The target is a DUF5988 family protein from Streptomyces: MSASQPNVILSGCSSPYFTETQRIRYVPDPDEKLKFFLGSHYEHFVPSPDWEVHDGLRLRVFVWERATRPAE

The starting antibody Fv, numbered sequentially along each chain, is: VH: EVQLVESGAEVKKPGASVKVSCKASGYSFLVYYIHWVRQAPGQRLEWMGWIFGFNGDTKYSQKFQDRVTITRDTSASTAYMELSSLRSEDTAIYYCARIPYPLRYTSSGTDEEAYPYWGQGTLVTVSS VL: QSALTQPASVSGSPGQSITISCTGTSSDVKLINFLSWFQQHPGKAPKLMLYDVTKRPSGVSSRFSGSKSGNTASLTISGLQAEDEADYYCSSYTESGSLVFGGGTKLTVL

Every structure and binding outcome here is a computed prediction, and none has been measured.

The first variant is VH Tyr101Ser + Leu103Ile, in CDR-H3. VH Tyr101 rests against target Arg25, while VH Leu103 sits among target Phe18, Gln22, Phe36, Leu38 and Glu43. Computationally, this binder performs comparably to the starting design, which remains the parent sequence. The serine hydrogen-bonds to target Gln22, and the isoleucine reaches target Tyr17 but loses Phe36, Glu43 and a backbone hydrogen bond to Gln22. Gains and losses may roughly cancel.

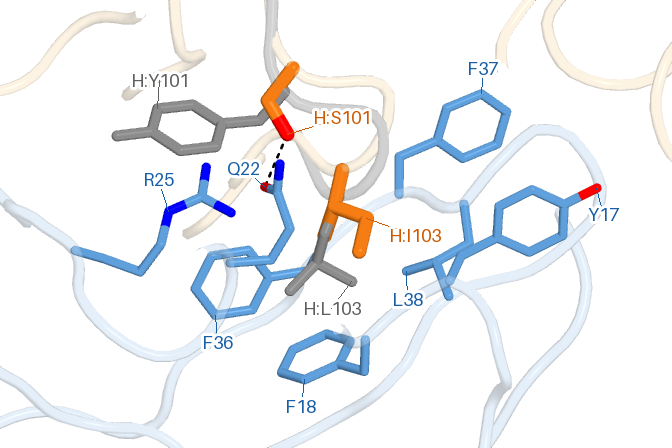
VH Tyr101Ser + Leu103Ile near target Phe18, Gln22, Arg25 and Phe36, with old side chains gray, new ones orange and target residues blue. In every panel, a dashed line is a polar contact in that particular model; the text counts only contacts that most of the models share.

VH Val31Ser + Tyr101Glu replaces a CDR-H1 valine touching target Gln5, Pro6 and Tyr26, along with the tyrosine on target Arg25. The pair lowers predicted affinity and is dropped. The serine hydrogen-bonds to the backbone of target Ser4, but the glutamate only grazes Gln22 and forms no salt bridge with Arg25. One polar contact probably cannot repay the lost packing.

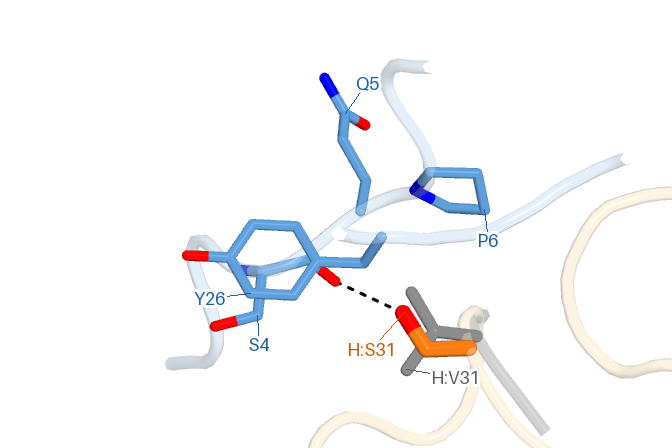
VH Val31Ser beside target Ser4, Gln5, Pro6 and Tyr26.

VH Leu103Ile now comes alone, changing the leucine lodged among target Phe18, Phe36 and Leu38. The computed result is much weaker binding, with no reliable placement on the target. Isoleucine branches closer to the backbone and may fit this site poorly. Since it is tolerated alongside VH Tyr101Ser, its cost seems to depend on the surrounding loop.

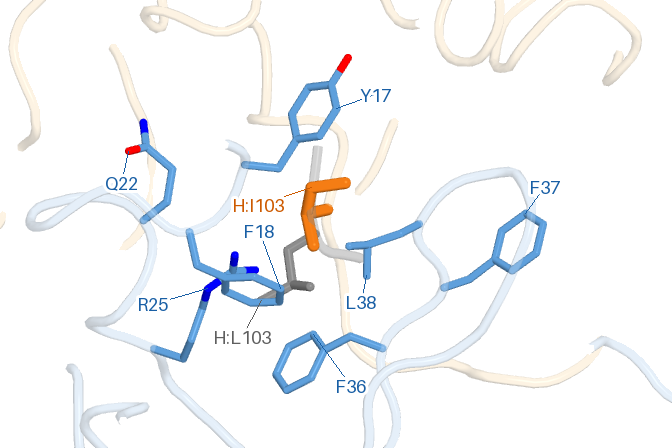
VH Leu103Ile among target Phe18, Gln22, Phe36 and Leu38.

VH Thr106Val alters a CDR-H3 residue that touches target Phe36, Phe37 and Tyr42, and that bonds to the backbone of target Lys35 through both its own backbone and its hydroxyl. In the model, this variant binds more favorably and becomes the parent sequence. Valine gives up the hydroxyl bond, keeps the backbone pairing and aromatic contacts, and adds packing against Lys35. These aromatic surroundings likely suit a methyl group better than a hydroxyl.

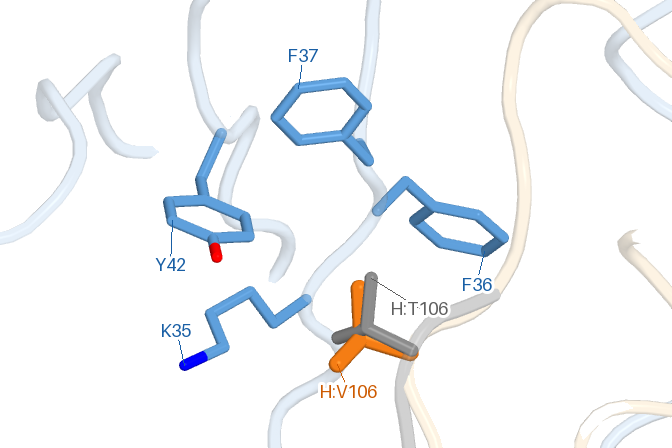
VH Thr106Val against target Lys35, Phe36, Phe37 and Tyr42.

VH Leu30Gln + VL Gly97Asp changes a CDR-H1 leucine resting on target Gln5 and a CDR-L3 glycine with no lasting target contact. Together they raise predicted affinity, and both are carried forward. The glutamine only brushes target Ser4, Gln5 and Pro6, whereas the aspartate hydrogen-bonds to target Thr19 and Thr21. A carboxylate is a good partner for threonines, making it the likelier contributor, although neither mutation is tested alone.

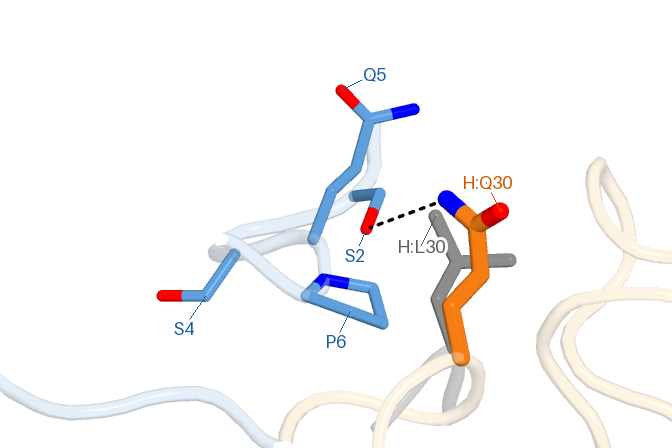
VH Leu30Gln near target Ser2, Ser4, Gln5 and Pro6.

VH Ser28Thr adds a methyl group to a CDR-H1 serine that touches and hydrogen-bonds to target Ser4. The calculation gives weaker binding, so serine stays. Threonine still touches Ser4 but loses the hydrogen bonds, perhaps because its branch turns the hydroxyl away. Keeping a functional group does not guarantee keeping its geometry.

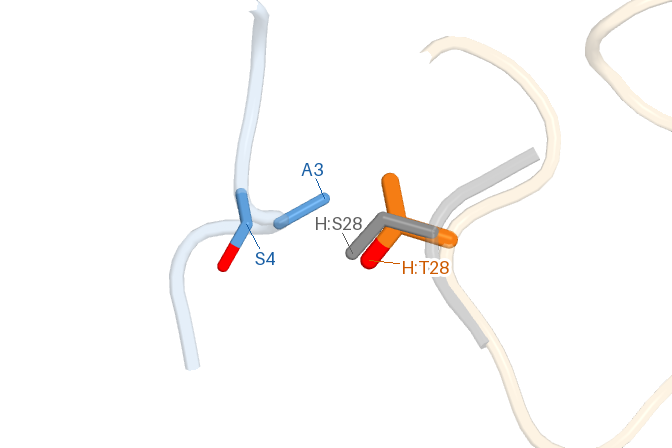
VH Ser28Thr beside target Ala3 and Ser4.

VH Pro102Ser replaces the CDR-H3 proline lying against Gln22 in a target helix. Computationally, it binds far less favorably than the parent sequence. No dependable complex emerges, so new contacts cannot be read. Proline restricts the backbone, and it may be holding the neighboring VH Leu103 in position.

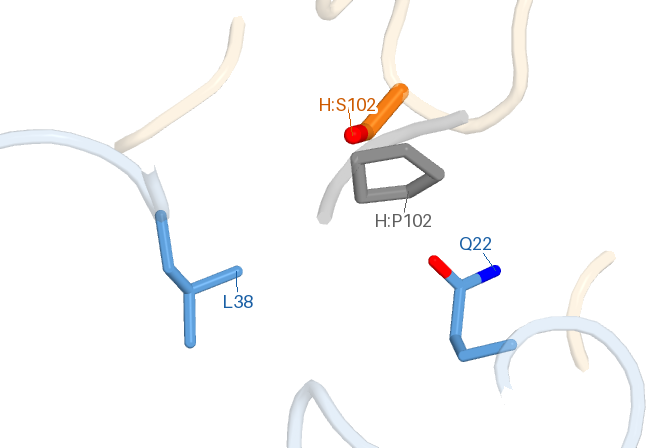
VH Pro102Ser, laid onto the parent pose, with target Gln22 and Leu38.

VH Arg104Tyr + VL Phe34Tyr changes a CDR-H3 arginine whose backbone pairs with target Phe37 and a CDR-L1 ring touching target Tyr17, Leu38 and Gly39. The combination sharply lowers predicted affinity. Both tyrosines keep those contacts, and VH Tyr104 adds packing against Phe37. Elsewhere, VH Trp50, Tyr101 and Pro102 lose their contacts with target Thr21, Arg25 and Gln22, respectively. The cost may lie in that wider disturbance, since the local contacts do not explain it.

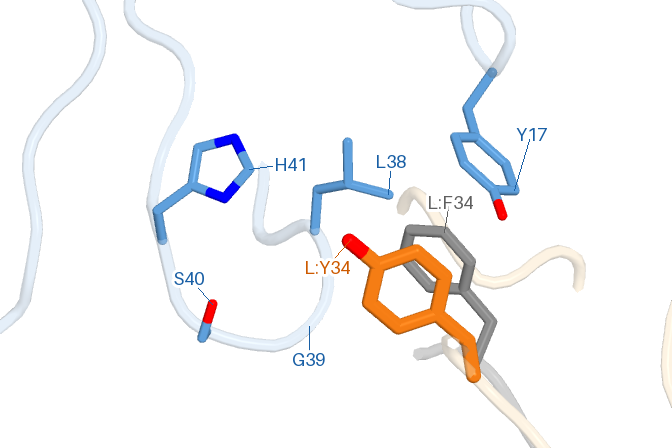
VL Phe34Tyr near target Tyr17, Leu38, Gly39 and Ser40.

VH Arg104Trp changes only the arginine paired with target Phe37. Computed binding is much weaker, and the position of the Fv becomes uncertain. Both variants with an aromatic residue here fare badly, suggesting that a bulky ring is harder to accommodate than a flexible, charged side chain, even where the main contact uses the backbone.

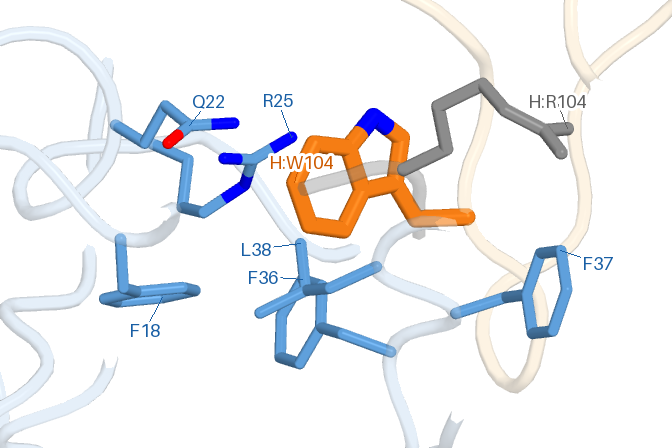
VH Arg104Trp with target Phe36, Phe37 and Leu38.

VH Tyr105Thr + VL Asp97Tyr replaces a CDR-H3 ring spanning target Val27, Pro28, Leu34 and Phe36, and the aspartate bonded to target Thr19 and Thr21. The modelled binder compares very unfavorably with the parent sequence and has no trustworthy bound structure. Threonine is probably too small to cover that hydrophobic patch, and tyrosine may crowd the target threonines. Either could be responsible.

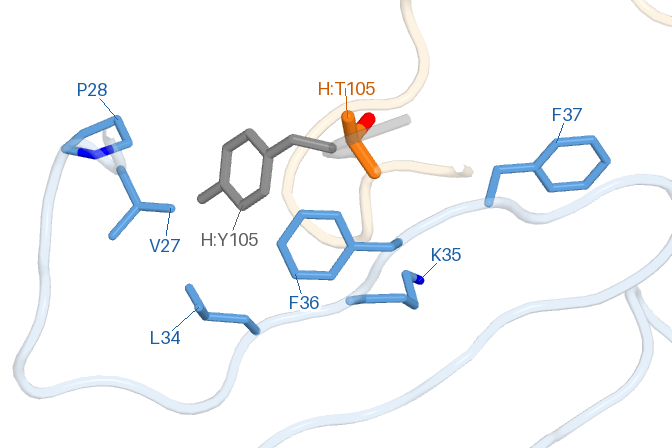
VH Tyr105Thr, laid onto the parent pose, with target Val27, Pro28, Leu34 and Phe36.

VH Phe54Asn alters the CDR-H2 residue contacting target Pro6, Ile24, His54, Asp55 and Leu57. It greatly lowers predicted affinity, leaving the binding arrangement unresolved. The phenyl ring bridges residues far apart in the target sequence, and a small polar amide is unlikely to cover this largely nonpolar surface.

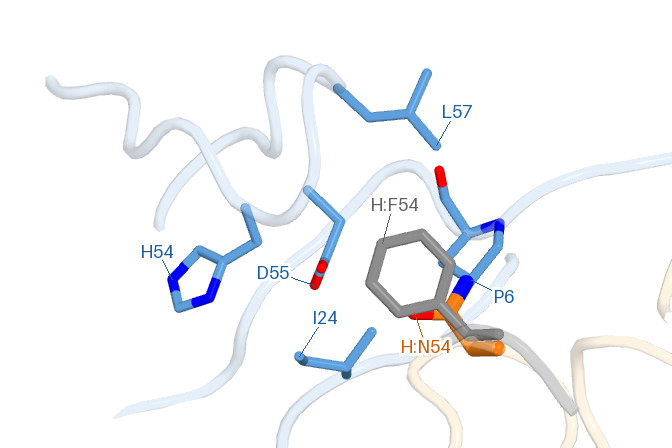
VH Phe54Asn, laid onto the parent pose, with target Pro6, Ile24, His54, Asp55 and Leu57.

VH Tyr33Phe + VL Asp97Asn takes the hydroxyl from a CDR-H1 ring on target Thr21 and the charge from the partner of target Thr19 and Thr21. The prediction is much weaker binding. The phenylalanine touches target Thr21 and Gln22, while the asparagine keeps only its packing against Thr19. The lost hydrogen bonds are a plausible cause, though the two mutations cannot be separated here.

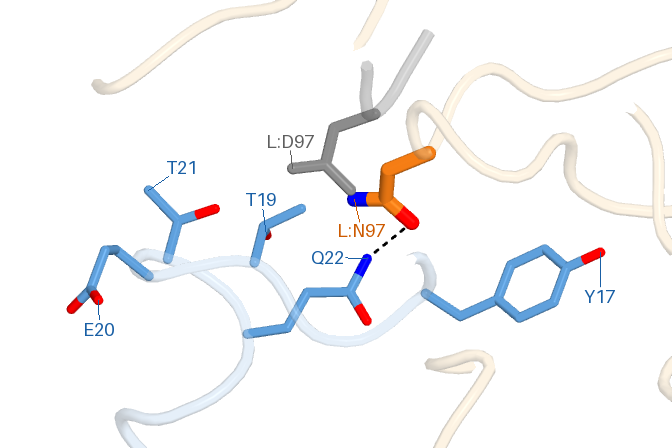
VL Asp97Asn beside target Thr19, Glu20, Thr21 and Gln22.

VH Val106Gly removes the side chain lying against target Lys35, Phe36, Phe37 and Tyr42. Computationally, this variant binds far less favorably, and the model cannot place it with confidence. Threonine and valine both fill this space and favor an extended backbone. Glycine probably sacrifices the packing and loosens the pairing with the target strand.

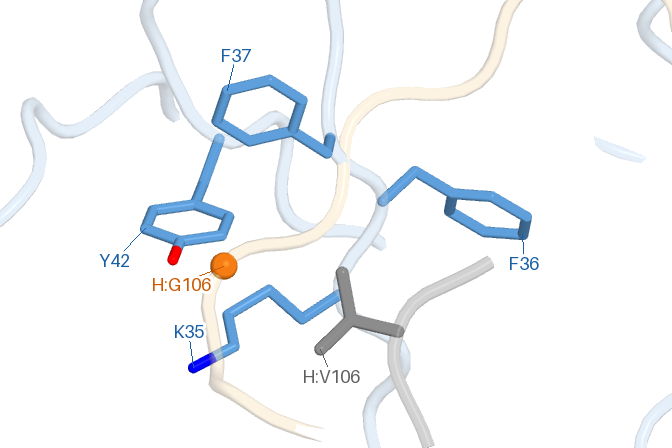
VH Val106Gly, laid onto the parent pose, with target Lys35, Phe36, Phe37 and Tyr42.

VH Tyr101Ser + Leu103Arg changes the tyrosine now touching target Thr21, Gln22 and Arg25, and the leucine among target Phe18, Phe36 and Leu38. Predicted affinity falls steeply, with no credible complex to inspect. The same serine is tolerated beside isoleucine, so suspicion falls on arginine, whose length and charge likely suit this mostly hydrophobic site poorly.

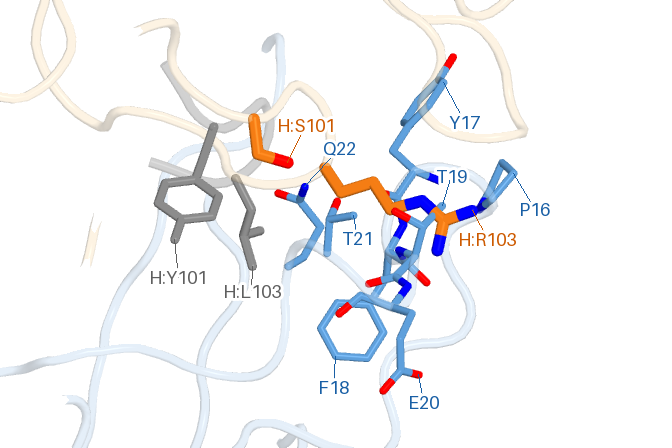
VH Tyr101Ser + Leu103Arg, laid onto the parent pose, with target Pro16 through Gln22.

VL Lys30Glu reverses the charge of a CDR-L1 residue that leans on target Tyr17 and hydrogen-bonds to it through the binder backbone. Computed binding is tighter, and the mutation joins the parent sequence. Glutamate keeps the packing but loses that bond. Meanwhile VL Asp28 gains a hydrogen bond to Tyr17, VL Glu95 contacts the same residue, and VL Asn33 meets target Gly39. No new salt bridge appears, so the benefit may come indirectly, from how the VL loops settle.

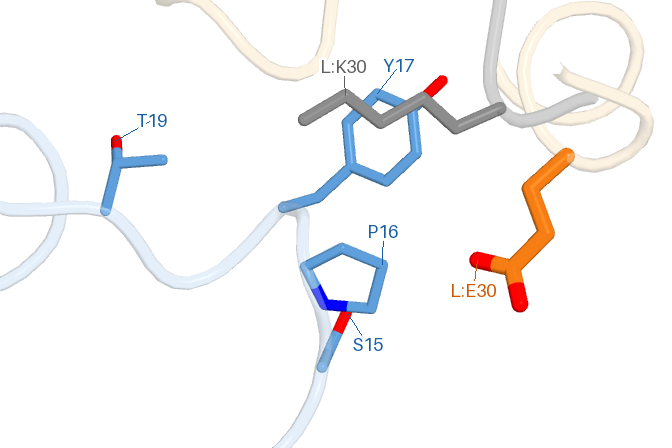
VL Lys30Glu near target Ser15, Pro16, Tyr17 and Thr19.

VH Tyr101Arg + VL Tyr93Lys replaces the ring on target Arg25 and a CDR-L3 ring that just skims target Tyr17 and Thr21. In the model, binding is far less favorable than with the parent sequence. The Fv shifts on the target, and neither new residue finds a consistent partner. Repulsion from Arg25 or lost aromatic support within the binder could contribute.

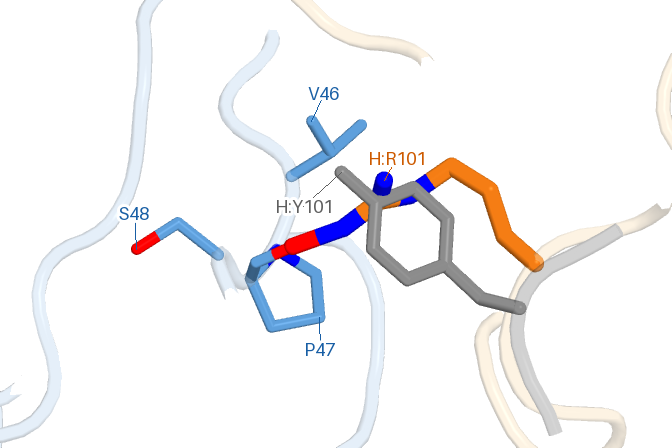
VH Tyr101Arg, with the parent laid onto the variant's pose, and target Val46, Pro47 and Ser48.

VH Leu103Ala + VL Tyr93Pro changes the leucine among target Phe18, Phe36, Leu38 and now Phe45, plus the same lightly engaged VL tyrosine. The pair greatly lowers predicted affinity and yields no reliable structure, so the parent sequence stands. Alanine probably leaves the hydrophobic site underfilled, while proline may distort CDR-L3.

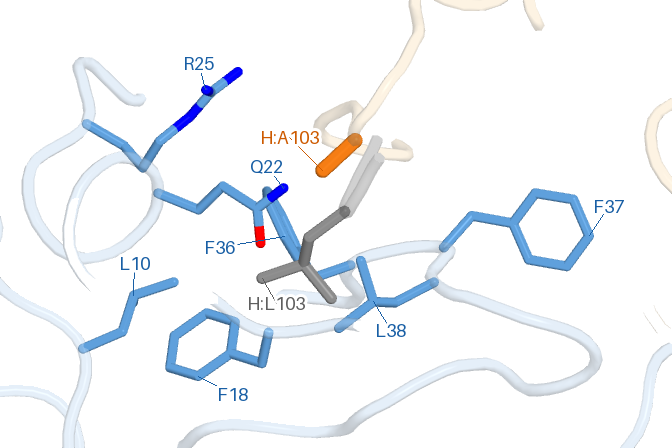
VH Leu103Ala among target Leu10, Phe18, Gln22, Phe36 and Leu38.

The best design carries VH Leu30Gln + VH Thr106Val + VL Lys30Glu + VL Gly97Asp and is predicted to bind far better than the starting Fv: VH: EVQLVESGAEVKKPGASVKVSCKASGYSFQVYYIHWVRQAPGQRLEWMGWIFGFNGDTKYSQKFQDRVTITRDTSASTAYMELSSLRSEDTAIYYCARIPYPLRYVSSGTDEEAYPYWGQGTLVTVSS VL: QSALTQPASVSGSPGQSITISCTGTSSDVELINFLSWFQQHPGKAPKLMLYDVTKRPSGVSSRFSGSKSGNTASLTISGLQAEDEADYYCSSYTESDSLVFGGGTKLTVL

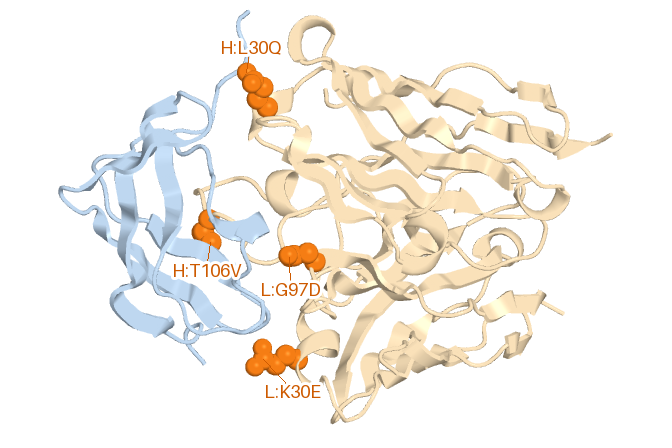
The final complex, with the target pale blue, the binder pale orange and side chains that differ from the start as orange spheres.

For this target, the predictions favor a CDR-H3 that pairs its backbone with the target strand at Lys35 and Phe37 and covers the nonpolar surface beside it. That means leucine at VH 103, tyrosine at VH 105 and valine at VH 106, supported by VH Tyr101, a rigid VH Pro102 and a flexible VH Arg104. They also favor a phenyl ring at VH 54, over target Pro6, Ile24 and Leu57.

Around that core, they favor well-placed polar groups: serine at VH 28 for target Ser4, glutamate at VL 30 beside target Tyr17, and probably aspartate at VL 97 for target Thr19 and Thr21. They argue against shrinking the hydrophobic anchors or placing a ring at VH 104 and, on the evidence of paired mutations only, against charge at VH 101 or 103. Even conservative mutations deserve individual checks, because adding or moving one methyl group can be enough to weaken predicted binding.